Mutations in a nanobody directed at an ACT domain-containing protein

The target is an ACT domain-containing protein from Geodermatophilaceae.

Target sequence: MSPLPLSPVKLHITAADLPCVQRVLTLLTGRAYSLTRFEAEEAGAGRWRLSIDTMADADGAELLEARLLRLPSVLTVDLDRSTALAGAG

Starting nanobody (VHH) binder, numbered sequentially along the chain: QVQLQESGGGLVQAGGSLRLSCVASGRTLSNYLNVWFRQAPGKERKFVAAILRSEAIEAESVKGRFTISRDNAKNTVHLQMNSLKPEDTAVYYCHSKEVGGSPRYWGKGTQVTVSS

A model of the two together, with the target as the first chain:
């Protein structure tokens, strides 16, 4: 019942194939994450790099990272959630 | 200051079961995302399962076979592994990340070997 504040989240994901890029987008849109940036570029050898800006509360960010890691063909996930009160970074 | 110790690994025949445990000391795990990862020889570490609050998430490759759970009274996270396959052979690592914070903690790992 206590909603946590939403903060900006930056995601950097390496995917092993293009179908994985679609799975990531589907996960984000299906769970109604607020997307402000979704970029995908080929990284050689069939791999793709994703750069994504979204919003999440503290619990949501942890669960989002885990939900991404469980997807087939996701190789790495790097999630950074901004906490303005925590200072530089 | 959280220290994690895995136990319950070993050698098991295909189709068998194992129950891994990860005991935390120092602080309670109630405000932590708790994760099991595994790493087979020569391969990258891969996600297996995670639990936060009452929400459990398992990798597609283990869904229906592995179950993550948490016992807050014992400050322990479990991974019940059923219907084991040779492909499940790996070192299994317990990982804990504080919600909303930076601290991450890793155990030393426990070996699981599934023979055909």
């Amino acid at each position: 019942m206590s909603p946590l504040p939403l903060s900006p989240v930056k995601l950097h994901i390496t995917a092993a194939d293009l179908p994985c890029v679609q799975r990531v987008l589907t996960l984000l849109t299906g769970r109604a994450y607020s997307l402000t940036r979704f970029e995908a570029e080929e990284a050689g050898a069939g791999r793709w790099r994703l750069s994504i800006d979204t919003m999440a509360d503290a619990d949501g960010a942890e669960l989002l990272e885990a939900r991404l890691l469980r997807l087939p063909s996701v190789l790495t996930v790097d999630l950074d959630r901004s906490t303005a009160l925590a200072g530089a970074g | 200051q959280v220290q994690l110790q895995e136990s319950g690994g070993g050698l098991v025949q295909a189709g068998g079961s194992l129950r891994l445990s990860c005991v935390a000391s120092g602080r309670t795990l109630s405000n932590y995302l708790n994760v099991w990862f595994r790493q087979a020889p020569g391969k990258e570490r891969k996600f297996v399962a995670a639990i936060l609050r009452s929400e459990a998430i398992e990798a597609e490759s283990v869904k229906g076979r592995f179950t993550i759970s948490r016992d807050n009274a014992k400050n322990t996270v479990h991974l019940q592994m059923n219907s084991l396959k040779p492909e499940d052979t790996a070192v299994y690592y317990c990982h804990s990340k504080e919600v909303g914070g930076s601290p991450r903690y890793w155990g030393k790992g426990t070996q699981v070997t599934v023979s055909s």

All structures and binding effects described here are computed rather than measured.

The first candidate places Arg53→Ser/Ala59→Ile on the binder, and predicted affinity falls sharply relative to the starting design. Binder Arg53, in CDR2, forms a salt bridge with target Asp59, while binder Ala59 only grazes target Arg70. The mutant cannot be placed reliably on the target. Serine lacks the charge that pairs with aspartate, a plausible cause, although the larger isoleucine may contribute.

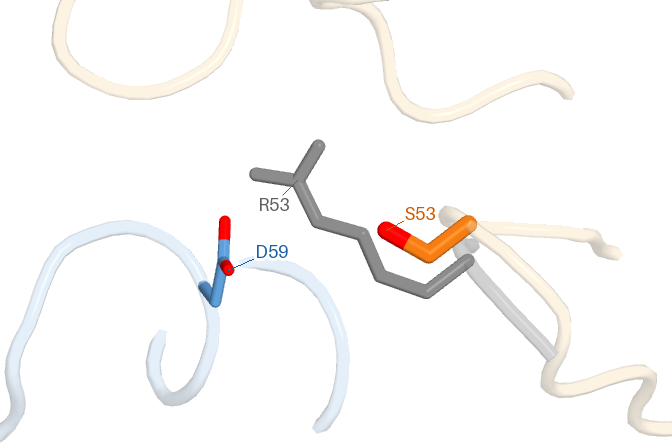
Binder Arg53→Ser beside target Asp59, with the old side chain in gray, the new one in orange and the target in blue. These views use one predicted model apiece and draw its polar contacts as dashes; the text follows the consensus of the predictions, so the two can differ.

Judged against the starting design, Leu33→Phe/Leu52→Tyr confers greatly diminished predicted binding. Binder Leu33, in CDR1, rests against target Glu62, and Leu52, in CDR2, against target Asp59 and Leu63. No dependable complex emerges with the aromatic replacements, suggesting that at least one ring is too bulky for its site.

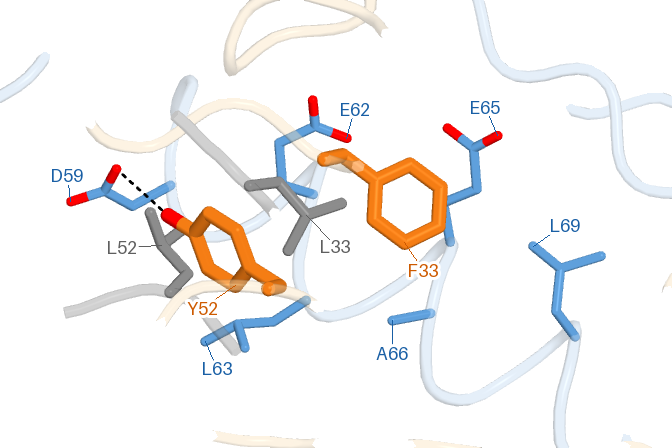
Binder Leu33→Phe/Leu52→Tyr with target residues including Asp59, Glu62, Leu63 and Ala66.

In terms of predicted binding, Arg53→Leu/Gly100→Tyr is a large step backward from the starting design. Leucine cannot keep the salt bridge to target Asp59, and tyrosine adds a ring where CDR3 brushes target Ala58 and Glu62. Either change could be responsible, and the mutant's binding mode is uncertain.

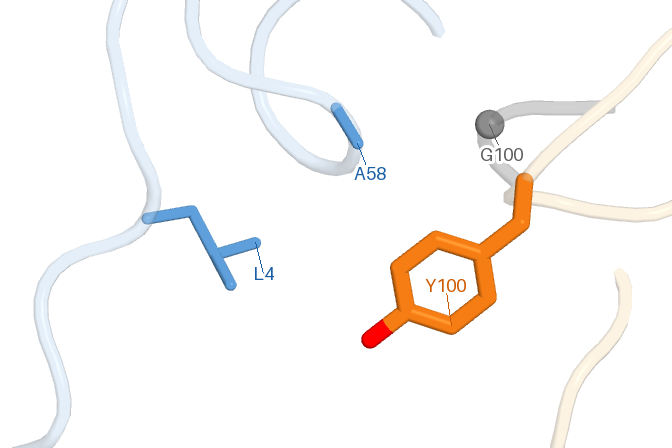
Binder Gly100→Tyr, overlaid on the earlier design's pose, near target Leu4 and Ala58.

Carrying Tyr32→Phe/Ala56→Thr, the binder is predicted to bind better than the starting design. Neither position 32 in CDR1 nor position 56 in CDR2 touches the target consistently, before or after. Elsewhere, binder Gly100 gains a backbone hydrogen bond to target Glu62, binder Lys63 no longer lies near the like-charged target Arg70, and binder Val99 loses contact with target Asp59. The benefit may therefore come indirectly, through loop positioning. Both mutations are carried forward.

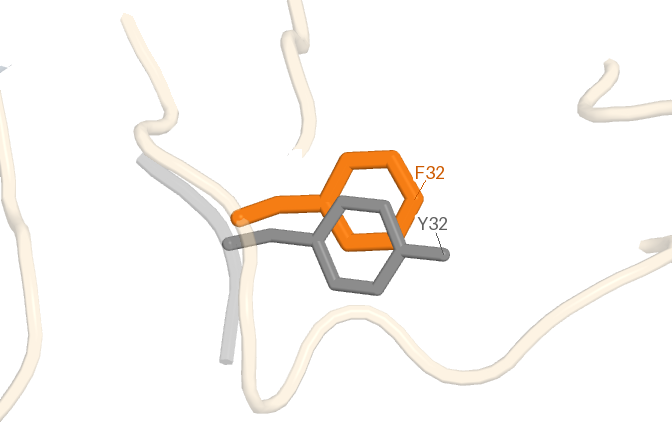
Binder Tyr32→Phe, with no target residue close enough to be drawn.

Leu33→His/Arg53→His is predicted to be strongly affinity-reducing relative to the best design so far. A polar ring replaces the leucine lying against target Glu62, and a shorter, mostly neutral side chain replaces the arginine paired with target Asp59. The new contacts cannot be assigned, but poorer packing and lost charge pairing are both plausible.

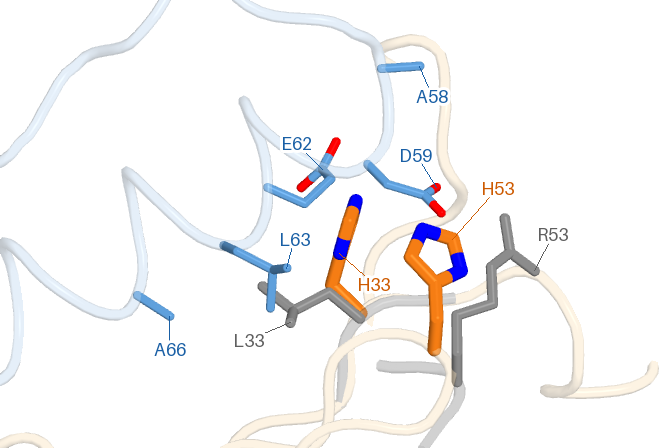
Binder Leu33→His/Arg53→His, overlaid on the earlier design's pose, with target residues including Asp59, Glu62 and Leu63.

With Leu33→Val/Asn34→Thr on the binder, predicted affinity increases over the best design so far. Valine keeps the contact with target Glu62, while its CDR1 neighbor at position 34 makes no lasting contact in either form. The contacts do not explain the gain, though both new residues are β-branched and might steady the local backbone. The pair is retained.

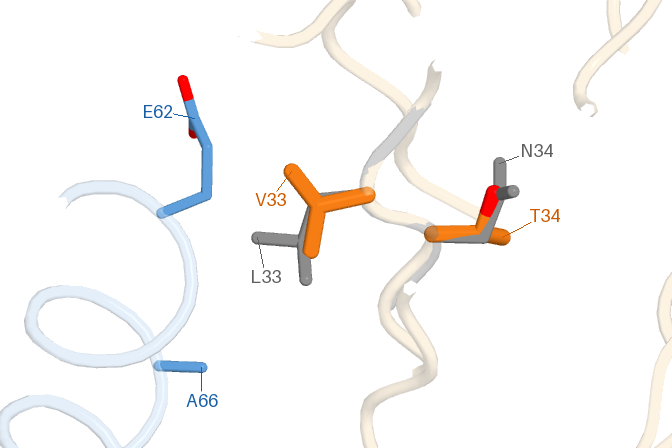
Binder Leu33→Val/Asn34→Thr near target Glu62 and Ala66.

Compared with the best design so far, Ala50→Arg/Leu52→Phe confers much weaker predicted binding. In CDR2, Ala50 lightly touches target Ala66, and Leu52 lies against target Asp59 and Leu63. Both replacements add bulk close to the target helix, so crowding may be why no convincing complex results.

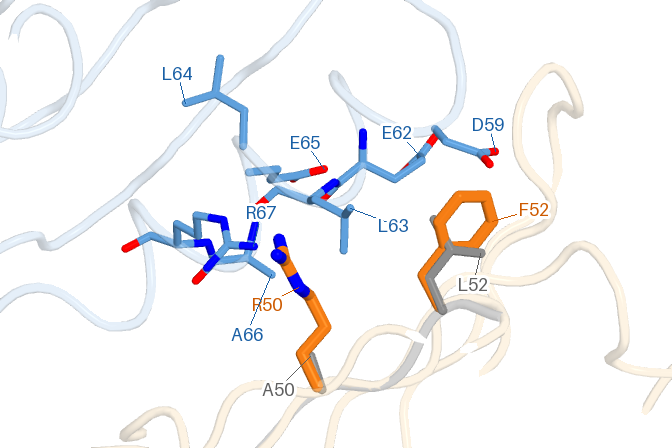
Binder Ala50→Arg/Leu52→Phe, overlaid on the earlier design's pose, with target residues including Asp59, Leu63 and Ala66.

For predicted binding, Val99→Tyr is a major setback from the best design so far. In that design, this CDR3 valine nestles against target Ala58 and Glu62 and again reaches Asp59. Tyrosine alone is enough to leave the binder without a well-defined placement, which suggests that the site needs a compact side chain.

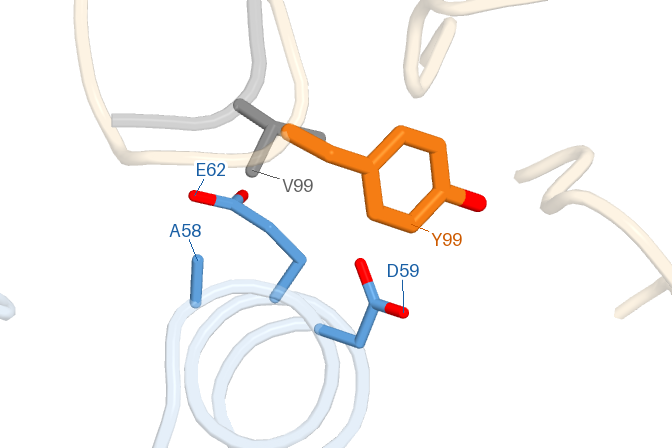
Binder Val99→Tyr with target Ala58, Asp59 and Glu62.

Bearing Ile57→Leu/Arg104→Asn, the binder is severely impaired in predicted binding relative to the best design so far. Beforehand, Ile57 in CDR2 contacts target Arg67, and Arg104 in CDR3 forms a salt bridge with target Glu65. The mutant's interface is unresolved. Leucine preserves the nonpolar character of position 57, whereas asparagine has neither the charge nor the reach of arginine.

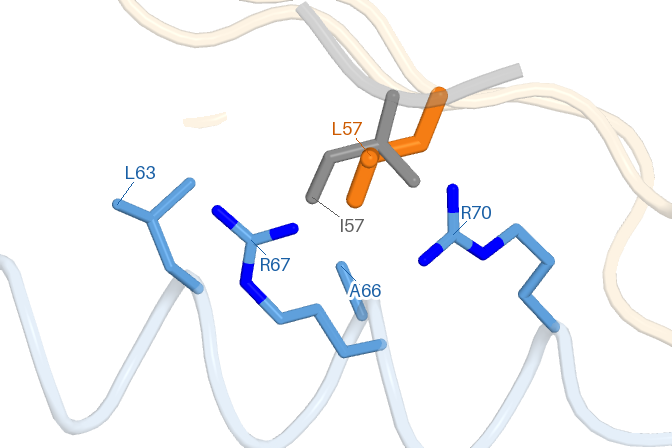
Binder Ile57→Leu with target Leu63, Ala66, Arg67 and Arg70.

Ile57→Leu alone is predicted to be affinity-enhancing relative to the best design so far. Leucine keeps the contact with target Arg67 and adds target Ala66, perhaps because its shape fits the helix better. The gain comes even though target Arg70 loses its backbone hydrogen bond with binder Glu58 and its salt bridge with binder Glu60. Leu57 is carried forward, and the comparison identifies Arg104→Asn as the damaging change in the preceding candidate.

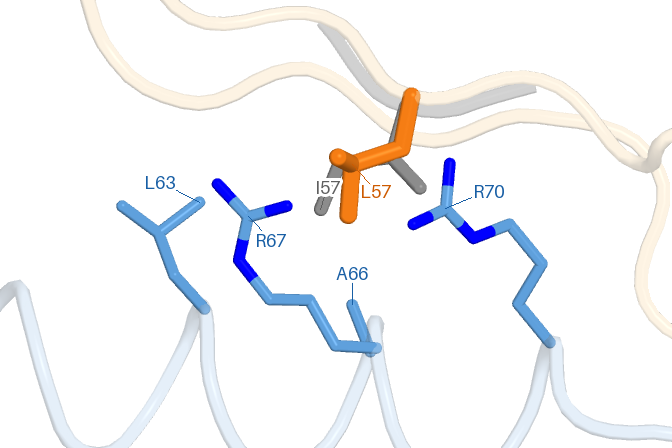
Binder Ile57→Leu beside target Leu63, Ala66, Arg67 and Arg70.

With Thr28→Ser on the binder, predicted affinity roughly matches that of the best design so far. Neither side chain at this CDR1 position engages the target steadily, so losing a methyl group probably matters little. Thr28 stays.

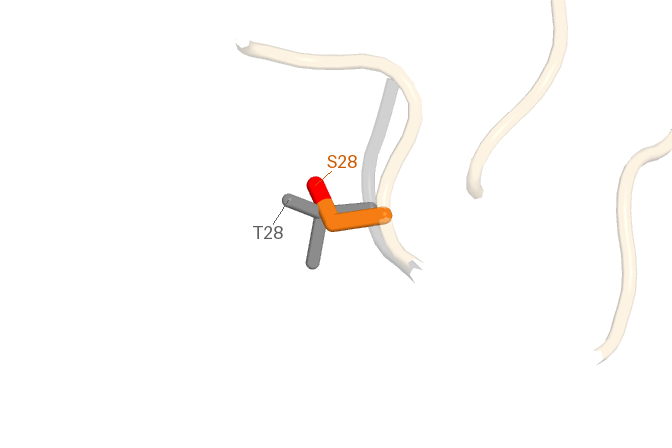
Binder Thr28→Ser, with no target residue near enough to appear.

Judged against the best design so far, Leu52→Ile/Arg104→Glu greatly diminishes predicted binding. The binder adopts a different pose: position 52 leaves target Asp59 and Leu63 for Thr29, and position 104 trades its salt bridge with target Glu65 for contact with Pro19. In the earlier arrangement Glu104 would face another carboxylate, so repulsion may drive the move, although the isoleucine's share is unknown.

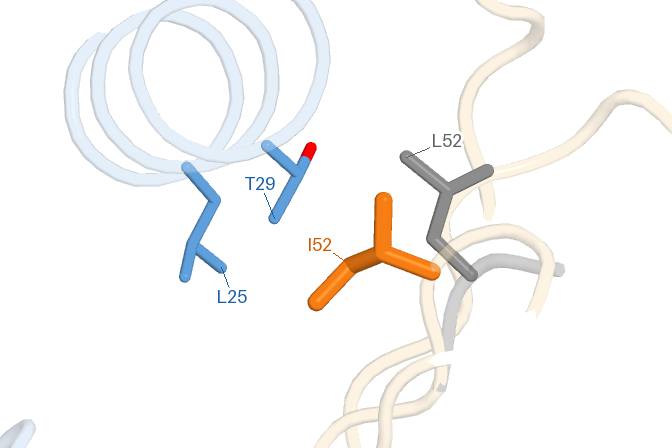
Binder Leu52→Ile near target Leu25 and Thr29, with the old binder overlaid on the new pose.

In terms of predicted binding, Leu57→Ile/Gly101→Ser is a step backward from the best design so far. Isoleucine keeps target Arg67 but gives up Ala66, and binder Glu60 regains its salt bridge with target Arg70. Position 101, in CDR3, has no stable contact either way. The result fits the earlier preference for Leu57 and suggests that the restored bridge does not compensate.

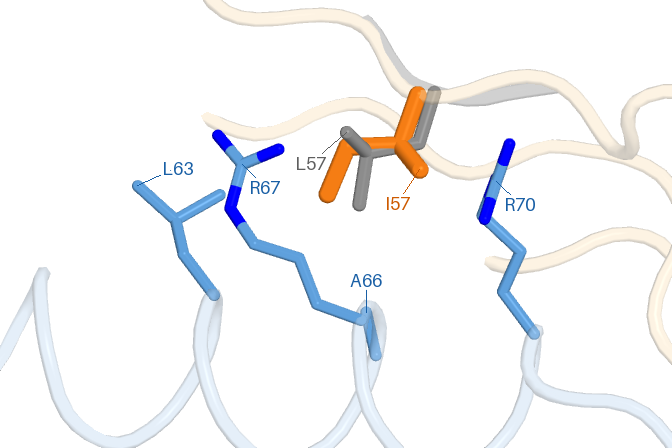
Binder Leu57→Ile with target Leu63, Ala66, Arg67 and Arg70.

Carrying Val33→Leu/Leu57→Ser, the binder is expected to bind far less well than the best design so far. Val33 contacts target Glu62 and Leu57 covers target Ala66 and Arg67, but the mutant yields no trustworthy complex. Earlier designs accommodate Leu33, so the small, polar serine is the likelier cause.

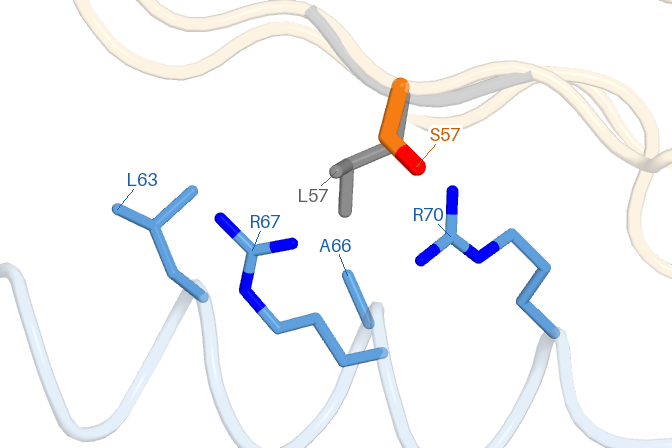
Binder Leu57→Ser, overlaid on the earlier design's pose, with target Leu63, Ala66, Arg67 and Arg70.

Leu57→Ile/Arg104→Phe is computed to be strongly affinity-reducing against the best design so far. Here Ile57 touches target Leu63 and Arg70 as well as Ala66 and Arg67, while Phe104 loses the bridge to target Glu65 and finds no steady partner. Binder Glu55 and Glu60 gain salt bridges with target Arg31 and Arg70, respectively, and binder Lys97 approaches the like-charged target Arg81. The lost bridge and the possible repulsion appear to outweigh the added contacts.

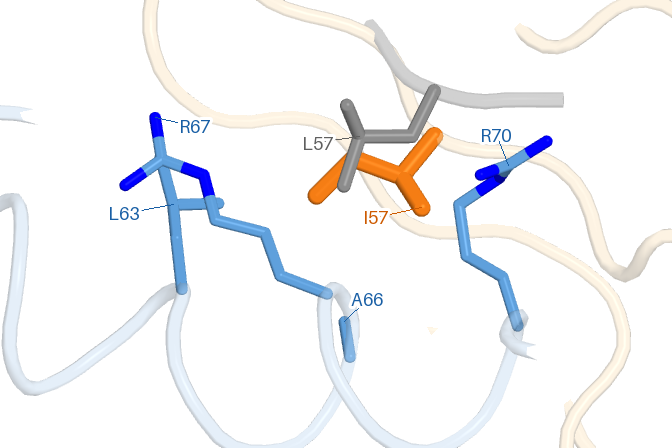
Binder Leu57→Ile beside target Leu63, Ala66, Arg67 and Arg70.

With Leu57→Phe/Val99→Leu on the binder, predicted affinity drops far below that of the best design so far. Leu57 sits against target Ala66 and Arg67, and Val99 against target Ala58 and Glu62. Both replacements are hydrophobic but larger, and the binder has no clear placement, suggesting limited room at one or both sites.

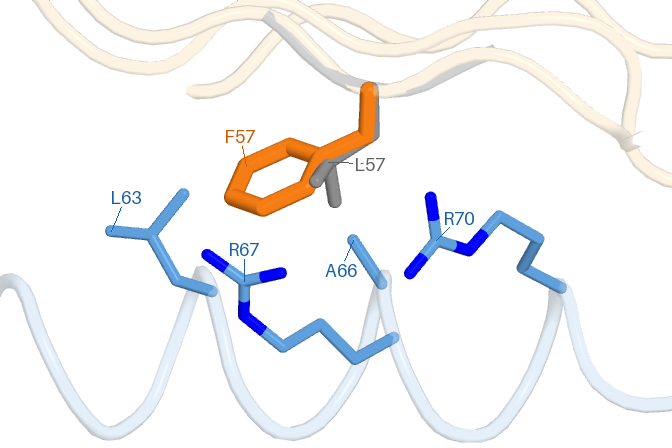
Binder Leu57→Phe, overlaid on the earlier design's pose, with target Leu63, Ala66, Arg67 and Arg70.

Relative to the best design so far, Gly100→Phe/Arg104→Val confers much poorer predicted binding. Valine cannot form the salt bridge to target Glu65, and phenylalanine may disturb the loop shape that permits the backbone hydrogen bond between binder Gly100 and target Glu62. The mutant's contacts are uncertain, and the two effects cannot be separated.

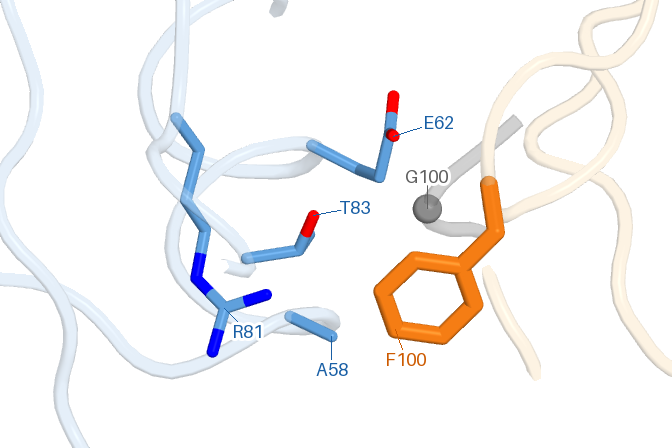
Binder Gly100→Phe, overlaid on the earlier design's pose, with target Ala58, Glu62, Arg81 and Thr83.

In predicted binding, Lys97→His is a large loss relative to the best design so far. This CDR3 lysine both lies against target Glu62 and pairs with its carboxylate. With histidine, no reliable binding mode remains, probably because the shorter, largely uncharged ring cannot fill the same role.

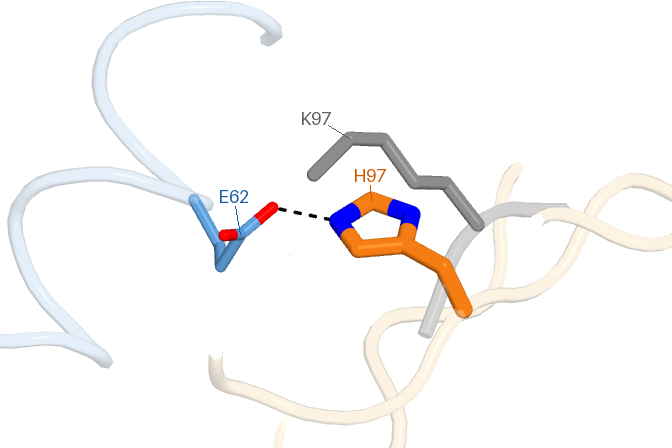
Binder Lys97→His beside target Glu62.

Bearing Ala59→Arg/Arg104→Tyr, the binder is greatly impaired in predicted binding compared with the best design so far. Binder position 59 still only skims target Arg70, and Tyr104 makes no lasting contact in place of the bridge to target Glu65. Binder Lys97 picks up a salt bridge with Glu65, while Gly100 loses its hydrogen bond to target Glu62. Lys97 thus seems unable to substitute for Arg104, though the new positive charge near target Arg70 may also hurt.

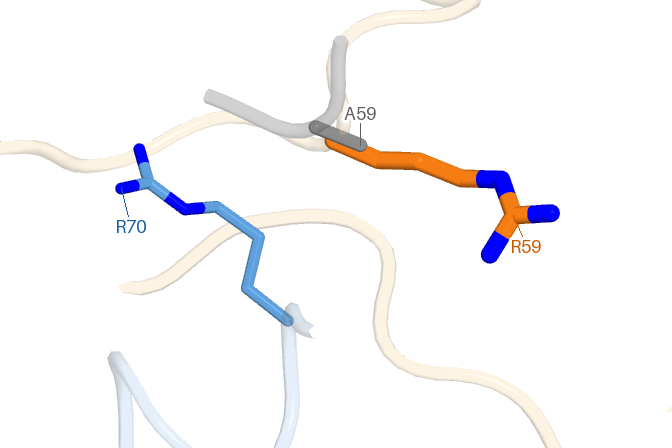
Binder Ala59→Arg beside target Arg70.

The best design overall carries Tyr32→Phe/Leu33→Val/Asn34→Thr/Ala56→Thr/Ile57→Leu. It is predicted to bind far better than the starting design, and its interface is modelled with confidence.

Final sequence: QVQLQESGGGLVQAGGSLRLSCVASGRTLSNFVTVWFRQAPGKERKFVAAILRSETLEAESVKGRFTISRDNAKNTVHLQMNSLKPEDTAVYYCHSKEVGGSPRYWGKGTQVTVSS

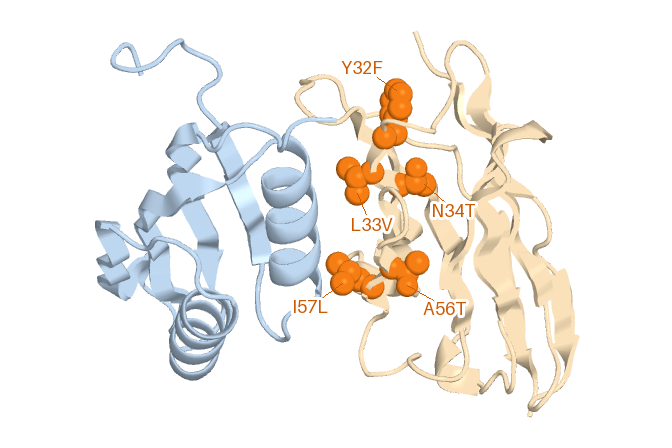
The whole final complex, with the target in pale blue, the binder in pale orange and the side chains that differ from the start as orange spheres.

The predictions favor a binder that meets the acidic residues of the target helix with long, positively charged side chains: Arg53 for target Asp59, Lys97 for target Glu62 and Arg104 for target Glu65. The evidence is most direct for Lys97 and Arg104, since Arg53 changes only alongside other residues. Binder Glu55 supplies the opposite pairing with target Arg67, and Gly100 adds a backbone hydrogen bond to target Glu62.

Around these charges, the predictions favor modestly sized aliphatic side chains: Val33 against target Glu62, Leu52 against Asp59 and Leu63, Leu57 against Ala66 and Arg67, and Val99 against Ala58 and Glu62. The binder's framework residues Phe37 and Phe47, which are never varied, cover target Leu69, with Phe47 also reaching Ala66 and Arg70. Binder Phe32, Thr34 and Thr56 accompany predicted gains without steady target contact, though none is tested alone. Polar contacts with target Arg70 appear dispensable. The predictions disfavor removing or reversing the key positive charges and placing tyrosine at position 99. On the less direct evidence of paired mutations, they also disfavor serine at position 57 and bulky replacements at binder positions 33, 50, 52, 57 and 100.